# Design review: a minibinder against Geomicrobium RNA 2',3'-cyclic phosphodiesterase

The target is the RNA 2',3'-cyclic phosphodiesterase from Geomicrobium.

Target sequence: MATHYFFGIHVPKETRAMILANRELQTAILPFKKQTHPSDYHITLKFFGQLSDELRNELIQSASELANKLKPFMINVEGIETFGLRNAPRVLYVETKLNQSLAQLQTMIEDEAKRLGIAKETRPYTPHITVARRFNGQAFTLPKTQINDRLHVVDFRLYEVRPNFIPRYHTVSQFTLKG

Starting binder sequence: QTEEEEEAYDFLEEFMPNSKRQAREFIKRMYAEAVASGDPEKLREAKILMRVHNEYFAGEEDEDEDDGFDF

This is the structural model for those sequences.
């Protein structure tokens, strides 16, 4: 079975605790087939799928150099939304707001990946923290709860996907923003 | 659901949760790259994703009805 990789932002324990403490959200995830384990909360920057060892090492080198050009920044974590059908969503997620700094990081990652022969994503980037997947209830109603927090982005990571493990997403490399 | 189909659902959820059309476009690109490379594991992965794509997005609007997979 081929190993999948992606760049992502780790969700720090303060934001994780806020998500876990929201009773309405924790109730809303129960009818889903899969709840994201709290140690796996993340914001995806770019998913690669399979990578050769050589391409993976080149991406690591590029990401390390990229991280030296960017300062740590804050993003807003506010809102709850879904992907998929309104009454039977595929994904329930916590919204993260795209700001200039996050857009810059994501664009630089896309540009470096393209330089290495990996096609750019053409769809708009929608940063988010998935909390549940595959609604399996009668009719979903979005919880009327408030989420409003700030997340300090100090690094990003190359993750390896390990199906059927907890944690599912293993950090292969960590790139501290030093800019 | 087979273990492979579960992994394909997980892949779609991790990568392309927000658009049936965009997921289809990406899978078409994956397939083309897999054929060009001759890598049998990439080809197999792309084919599994093709099979599960319509089920995963069942009941959702597709802005281009003619963009099914024609393999």
């Amino acid at each position: 079975m081929a190993t999948h990789y992606f760049f992502g932002i780790h969700v720090p324990k303060e934001t994780r605790a806020m998500i876990l403490a929201n009773r309405e959200l924790q109730t809303a995830i129960l009818p889903f087939k899969k709840q994201t384990h709290p140690s796996d909360y993340h914001i995806t920057l770019k998913f690669f799928g399979q990578l050769s060892d050589e391409l993976r090492n080149e991406l690591i080198q590029s990401a390390s150099e990229l991280a030296n050009k960017l300062k740590p920044f804050m993003i807003n974590v506010e809102g709850i939304e879904t992907f998929g059908l309104r009454n039977a969503p595929r994904v329930l997620y916590v919204e993260t707001k795209l700001n200039q700094s996050l857009a810059q990081l994501q664009t630089m990652i896309e540009d470096e990946a393209k330089r290495l022969g990996i096609a750019k994503e053409t769809r708009p980037y929608t940063p988010h923290i998935t909390v549940a997947r595959r609604f399996n209830g009668q009719a979903f109603t979005l919880p009327k709860t408030q989420i409003n927090d700030r997340l300090h982005v100090v690094d990003f990571r190359l993750y390896e996907v390990r199906p059927n493990f907890i944690p599912r997403y293993h950090t292969v490399s960590q790139f501290t923003l030093k800019g | 659901q087979t273990e492979e189909e579960e992994e394909a659902y997980d892949f779609l959820e991790e990568f392309m949760p927000n658009s049936k059309r965009q997921a289809r476009e990406f899978i078409k690109r994956m397939y083309a790259e897999a054929v060009a490379s001759g890598d049998p594991e990439k080809l197999r992965e792309a084919k599994i994703l093709m099979r599960v794509h319509n089920e995963y997005f069942a009941g959702e609007e597709d802005e281009d009805e003619d963009d099914g997979f024609d393999f």

All structures here are computed, and every judgement of binding rests on a predicted interface rather than a measurement.

## 1. Tyr9→Arg, Glu14→Ser, Phe57→Ala and Glu60→Asp

The starting binder serves as the first template. Its Tyr9 lies against target Arg134, Glu14 engages target Arg168 and Tyr169, and Phe57 and Glu60 both meet target Arg90.

The variant ranks far lower and is set aside. It cannot be placed reliably on the target, so no new contacts can be read. Disturbing partners of several arginines at once may be too much, but no single change can be blamed.

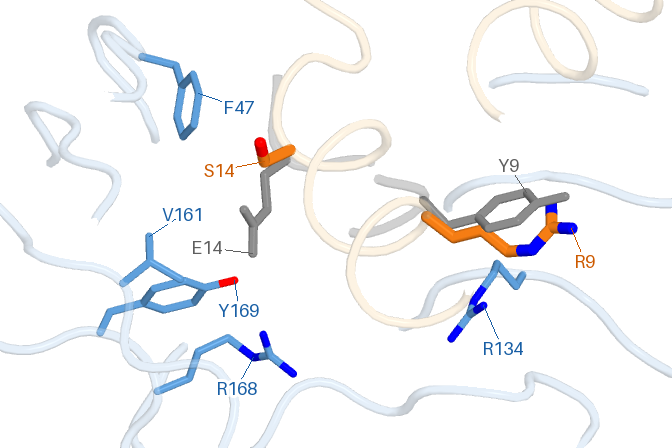
Glu14→Ser and Tyr9→Arg near target Arg134, Arg168 and Tyr169, with old side chains in gray, new ones in orange and target residues in blue. Only one of the repeated predictions is pictured each time, with dashes for its possible hydrogen bonds; some don't hold up in repeat predictions, and the text doesn't count them.

## 2. Glu13→Arg

Glu13, on binder helix 1, rests against target Arg133 and Arg134 and forms salt bridges with both.

Reversing its charge gives a much poorer predicted binder, and the template stays. The model finds no dependable binding position, probably because attraction to the arginine pair has become repulsion.

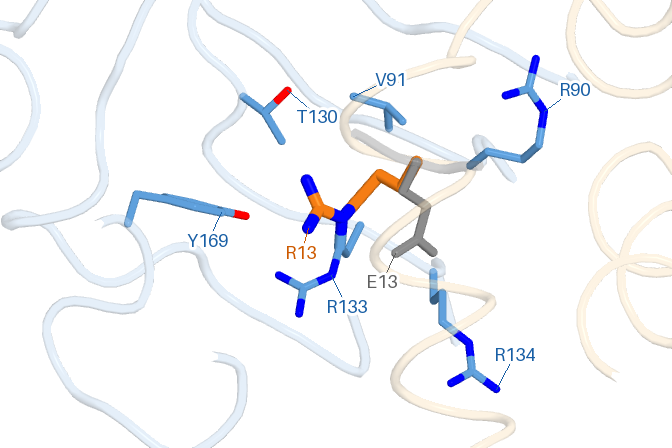
Glu13→Arg beside target Arg133 and Arg134.

## 3. Phe15→Ala

Binder Phe15, also on helix 1, contacts target Phe47 and makes a backbone hydrogen bond with target Arg123.

The modelled interface improves, and this variant becomes the template. Ala15 still touches Phe47, although the hydrogen bond is gone. The contacts do not explain the gain; perhaps a small side chain lets the helix settle more comfortably.

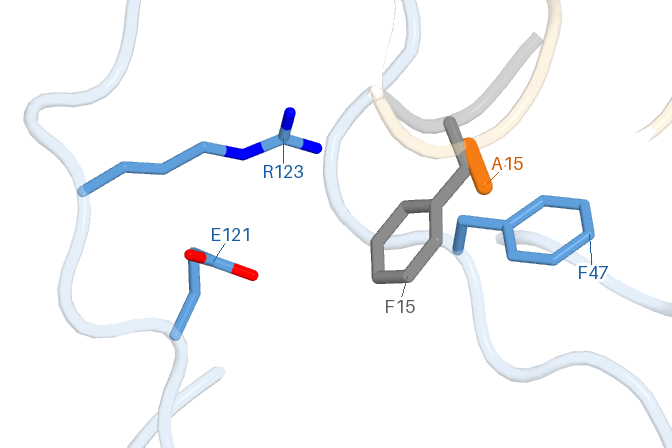
Phe15→Ala with target Phe47, Glu121 and Arg123.

## 4. Glu3→Lys, Ser19→Asp, Gln22→His and Glu45→Asn

In the template, Glu3 has no lasting partner, Ser19 grazes target Arg90, and Gln22 lies against target Arg123. Binder Glu45 touches target Met1 and hydrogen-bonds to target His4 and Gln50.

This combination ranks lower and is dropped. The first three positions keep much the same contacts, but Asn45 disengages. Binder Glu7 and Phe11 also lose target Met1, and binder Asp10 loses its salt bridge to target Lys34. A looser hold on the target's N-terminus is a plausible cause, though Asn45 is not tested alone.

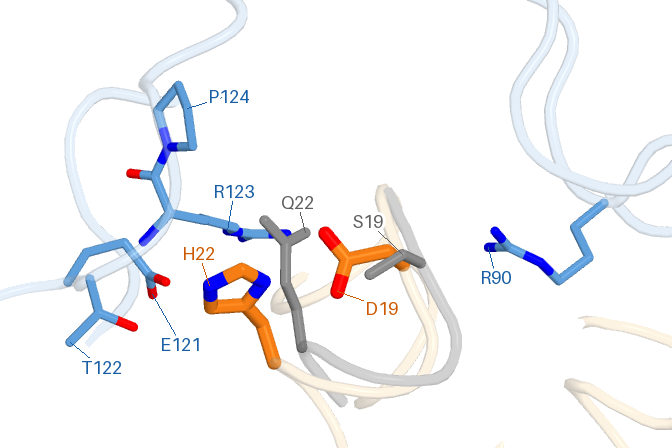
Gln22→His and Ser19→Asp near target Arg90, Glu121 and Arg123.

## 5. Glu3→Leu

Glu3 sits near the beginning of binder helix 1 and makes no persistent contact with the target.

The ranking is essentially unchanged, so the template keeps glutamate. Leucine finds no partner either, which suggests that this position lies outside the interface.

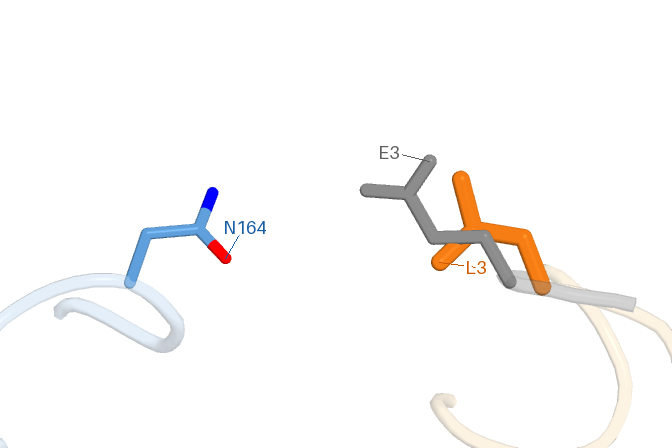
Glu3→Leu shown with target Asn164.

## 6. Asp10→Leu, Phe11→Arg, Glu13→Leu and Pro17→Val

Between them, binder Asp10 and Glu13 pair with target Lys34, Arg133, Arg134 and Arg168. Binder Phe11 nestles against target Met1, His4 and Phe47, while Pro17 meets target Phe83 and Arg90.

The modelled interface deteriorates sharply, and the changes are discarded. No trustworthy placement emerges. Removing two acids and adding an arginine beside a basic surface probably contributes, as may the loss of the aromatic ring.

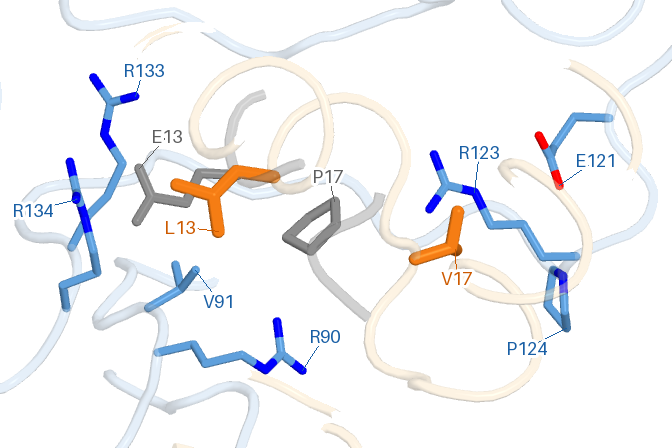
Glu13→Leu and Pro17→Val, with the variant laid onto the template's pose, near target Arg90, Arg123, Arg133 and Arg134.

## 7. Asp10→Ala and Glu13→Gln

These changes neutralize the same two binder acids, which face the target's cluster of Lys34, Arg133, Arg134 and Arg168.

The pair is expected to hurt badly and is not kept. Even with binder Phe11 and Pro17 intact, the binding position is uncertain. Glutamine preserves glutamate's approximate shape, so lost charge is a likely reason, but the two positions' shares cannot be separated.

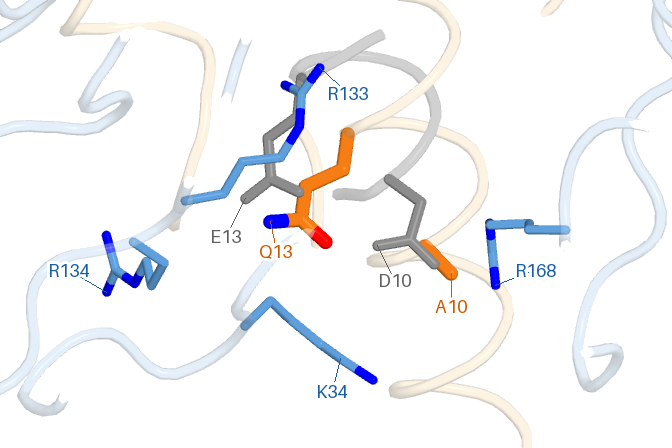
Glu13→Gln and Asp10→Ala with target Lys34, Arg133, Arg134 and Arg168.

## 8. Glu14→Trp

The template's Glu14 forms salt bridges with target Arg133 and Arg168, and both touches and hydrogen-bonds to target Tyr169.

Tryptophan ranks far lower, so glutamate stays. The complex cannot be modelled with confidence. A bulky neutral ring cannot replace the salt bridges and may also crowd the site.

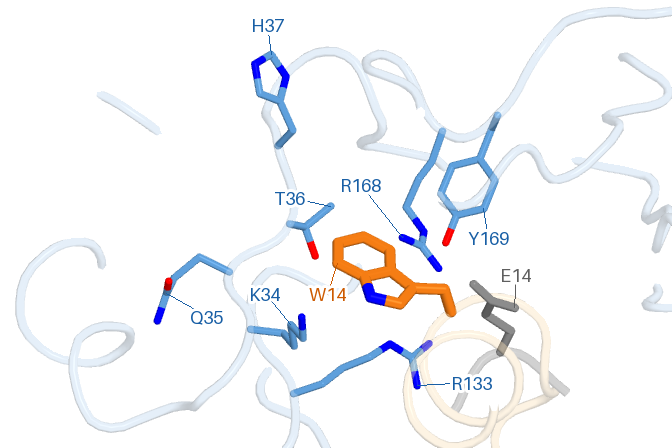
Glu14→Trp among target Lys34, Arg133, Arg168 and Tyr169.

## 9. Glu13→Asp and Glu65→Asp

Both binder acids lose one methylene group. Glu13 pairs with target Arg133 and Arg134, whereas Glu65, in the tail, has no regular partner.

The result is a better predicted binder and the new template. Asp13 keeps both salt bridges, Asp65 remains unengaged, and binder Asn18 gains a hydrogen bond to target Arg123. Position 13 is the likelier source of the gain because it sits in the interface, though this variant does not isolate it.

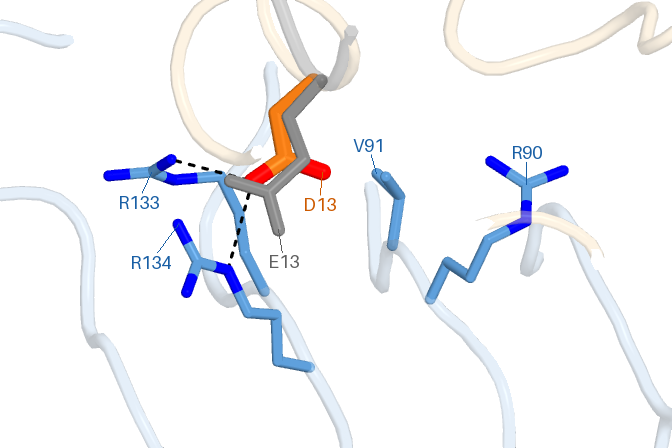
Glu13→Asp beside target Arg133 and Arg134.

## 10. Phe57→Glu

Phe57, on binder helix 3, leans against target Arg90.

With glutamate here, the modelled interface deteriorates greatly, and the template is retained. Glu57 makes no stable contact despite its complementary charge. On helix 1, binder Glu7, Asp10 and Asp13 lose links to target Met1, Arg134 and Arg133, respectively. The ring probably gives Arg90 a flat surface and helps orient the whole binder.

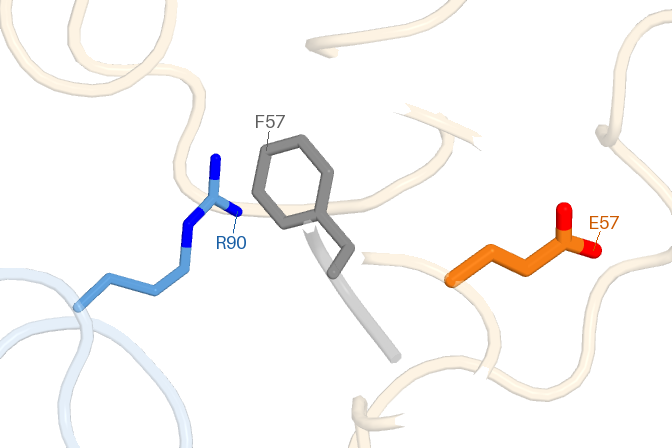
Phe57→Glu next to target Arg90.

## 11. Glu6→Asp, Asp13→Ser, Gln22→Ser and Glu45→Asp

Binder Glu6 pairs with target Lys33 and Arg134, and Asp13 with target Arg133 and Arg134. Binder Gln22 meets target Thr122 and Arg123, while Glu45 reaches target Met1, His4 and Gln50.

The variant ranks higher, and all four changes enter the template. Asp6 adds a salt bridge to target Lys34, Ser22 hydrogen-bonds to target Glu121, and Asp45 bonds to the backbone of target Ala2. Binder Gln1 and Phe26 pick up target Arg134 and Phe48, respectively. However, Ser13 forms no salt bridges, and binder Asp10 loses its bridge to Arg134. Shorter side chains may allow a closer fit overall, although a net gain need not mean that each change helps.

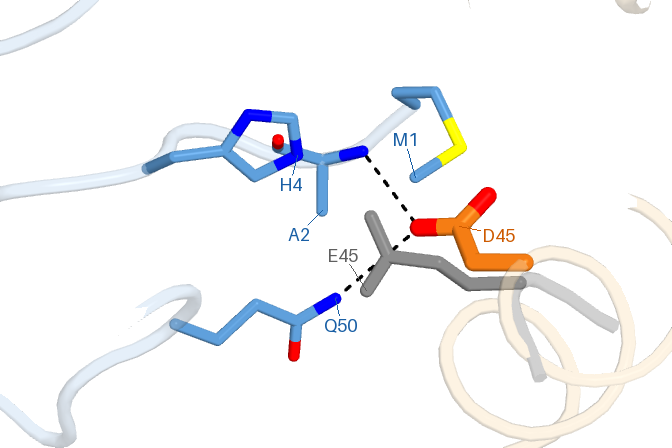
Glu45→Asp with target Met1, Ala2, His4 and Gln50.

## 12. Phe26→Tyr and Asp45→Leu

Phe26, on binder helix 2, sits against target Phe47 and Phe48. Binder Asp45 contacts target Met1 and the Ala2 backbone.

This is a far poorer predicted binder, and neither change is adopted. Tyr26 only brushes target His4, Gly49 and Gln50, Leu45 scarcely reaches Met1, and binder Asp6, Phe11 and Arg29 also lose contacts. The added hydroxyl may suit the aromatic patch poorly, and leucine's side chain cannot hydrogen-bond; either or both could be responsible.

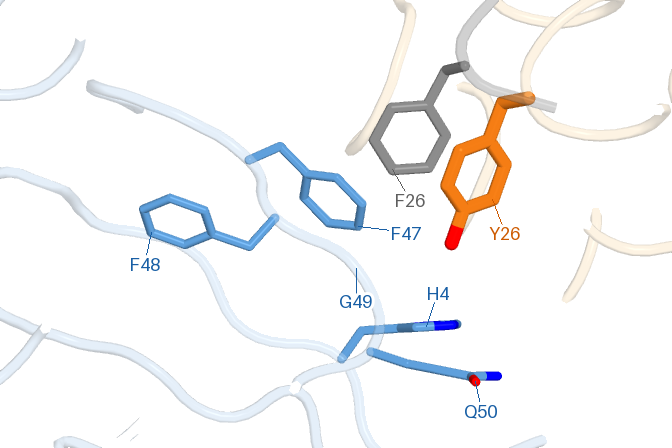
Phe26→Tyr near target His4, Phe47, Phe48 and Gln50.

## 13. Ser13→Asp

The template's Ser13 touches target Arg133 but carries no charge to pair with it.

Restoring aspartate improves the modelled interface, and the change is carried forward. Salt bridges to target Arg133 and Arg134 return. Arg134 also regains its bridge with binder Asp10 and adds a backbone hydrogen bond with binder Asp6. This single change supports an acid at position 13 and suggests that variant 11 gains in spite of its serine.

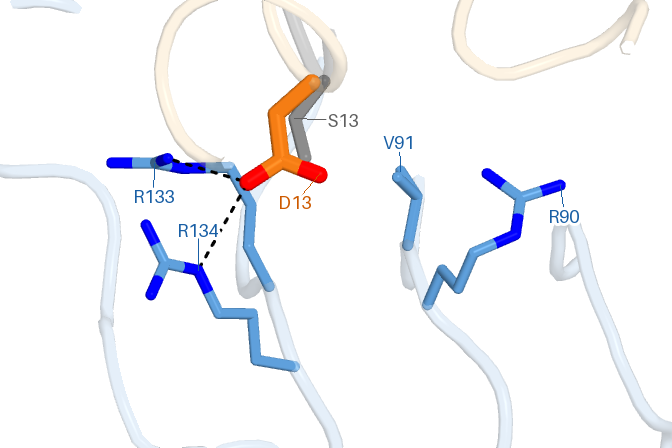
Ser13→Asp with target Arg90, Val91, Arg133 and Arg134.

## 14. Tyr56→Arg

Tyr56, on binder helix 3, lies against target Arg90 and hydrogen-bonds to it.

The change is expected to hurt severely, so tyrosine remains. Arg56 still touches Arg90, but brings like charges together. Binder Ser19 gains contact with target Arg123, while binder Asp6 loses its backbone bond with target Arg134. Repulsion and the loss of tyrosine's hydrogen bond probably account for the decline.

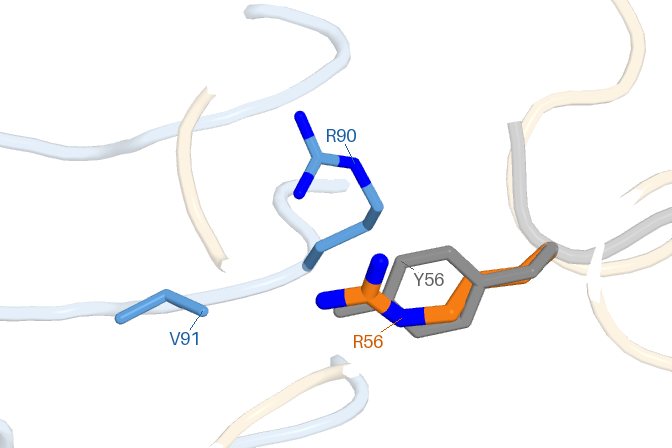
Tyr56→Arg beside target Arg90 and Val91.

## 15. Asp6→Ala, Asp10→Gly, Ala15→Glu and Gly59→Val

Binder Asp6 and Asp10 both pair with target Lys34 and Arg134, and Asp10 also reaches target Arg133 and Arg168. Binder Ala15 touches target Phe47, and Gly59 skims target Leu85.

The variant ranks far below the template and is abandoned. Its position on the target is unresolved. Lost salt bridges, a helix-loosening glycine and a charge beside Phe47 are all plausible contributors.

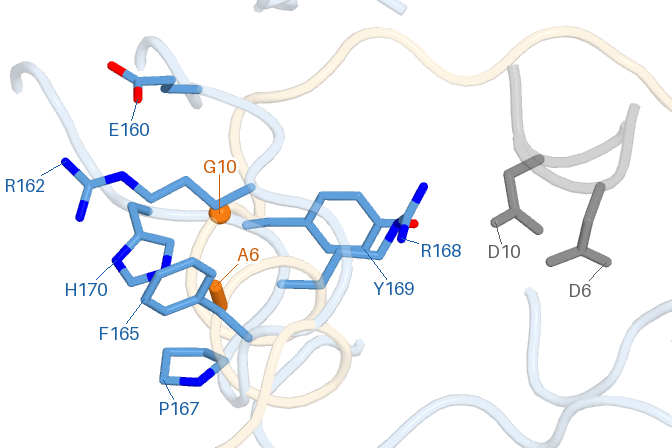
Asp10→Gly and Asp6→Ala, with the variant laid onto the template's pose, near target Arg162, Phe165, Arg168 and Tyr169.

## 16. Pro17→Ala and Asn18→Phe

Both residues lie in the loop after binder helix 1 and touch target Phe83. Pro17 also makes a backbone hydrogen bond with target Arg90.

The modelled interface deteriorates, leaving the template in place. Phe18 contacts target Phe83 and His128 and takes over the Arg90 bond, while Ala17 makes only glancing contact. Some contacts appear elsewhere, but binder Ser22 trades target Glu121 for Arg123, and binder Phe26 loses target Phe48. The altered loop may shift helix 2 at a cost that the new contacts do not repay.

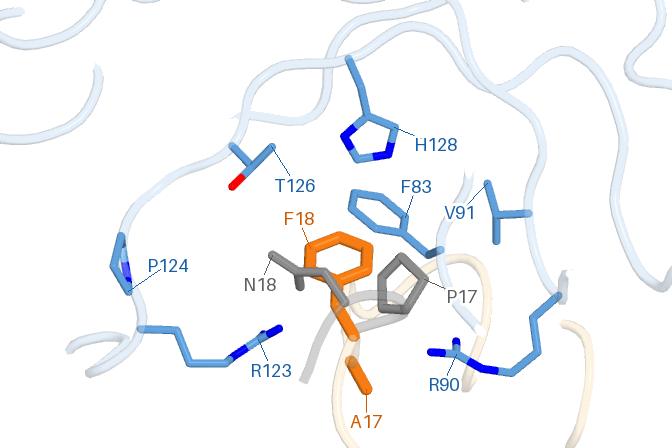
Asn18→Phe and Pro17→Ala near target Phe83, Arg90, Arg123 and His128.

## The resulting design and what the predictions favor

The best design is variant 13, a far better predicted binder than the starting design, with a confidently modelled interface. It carries Glu6→Asp, Glu13→Asp, Phe15→Ala, Gln22→Ser, Glu45→Asp and Glu65→Asp.

Final binder sequence: QTEEEDEAYDFLDEAMPNSKRSAREFIKRMYAEAVASGDPEKLRDAKILMRVHNEYFAGEEDEDDDDGFDF

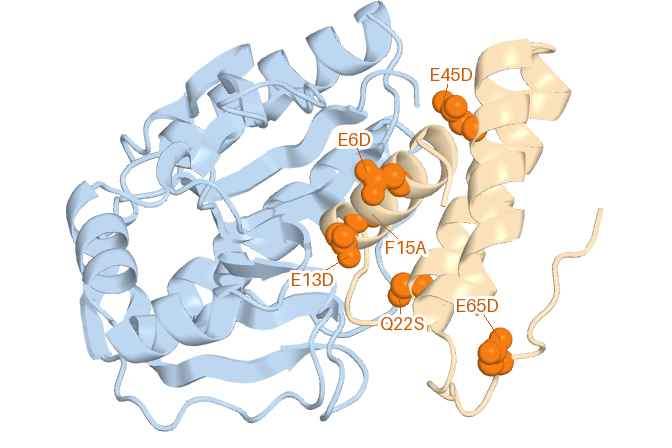
The whole final complex, with the target in pale blue, the binder in pale orange and side chains that differ from the start as orange spheres.

The predictions favor an acidic face on binder helix 1, with Asp6, Asp10, Asp13 and Glu14 opposite target Lys34, Arg133, Arg134 and Arg168. Single changes support the acids at positions 13 and 14, while the evidence for 6 and 10 comes from combinations. At binder position 15, beside target Phe47, alanine is preferred to phenylalanine.

Target Arg90 is better served by the aromatic rings of binder Tyr56 and Phe57 than by the charged replacements tried. With less direct support, the models also favor binder Phe11 and Phe26 around target Phe47, Pro17 and Asn18 against target Phe83, Ser22 near target Glu121, and an acid at position 45 by the target's N-terminus.

The changes to avoid are arginine at binder position 13 or 56, a bulky neutral ring at 14, glutamate in place of the ring at 57, and removal of several target-facing acids from helix 1 at once.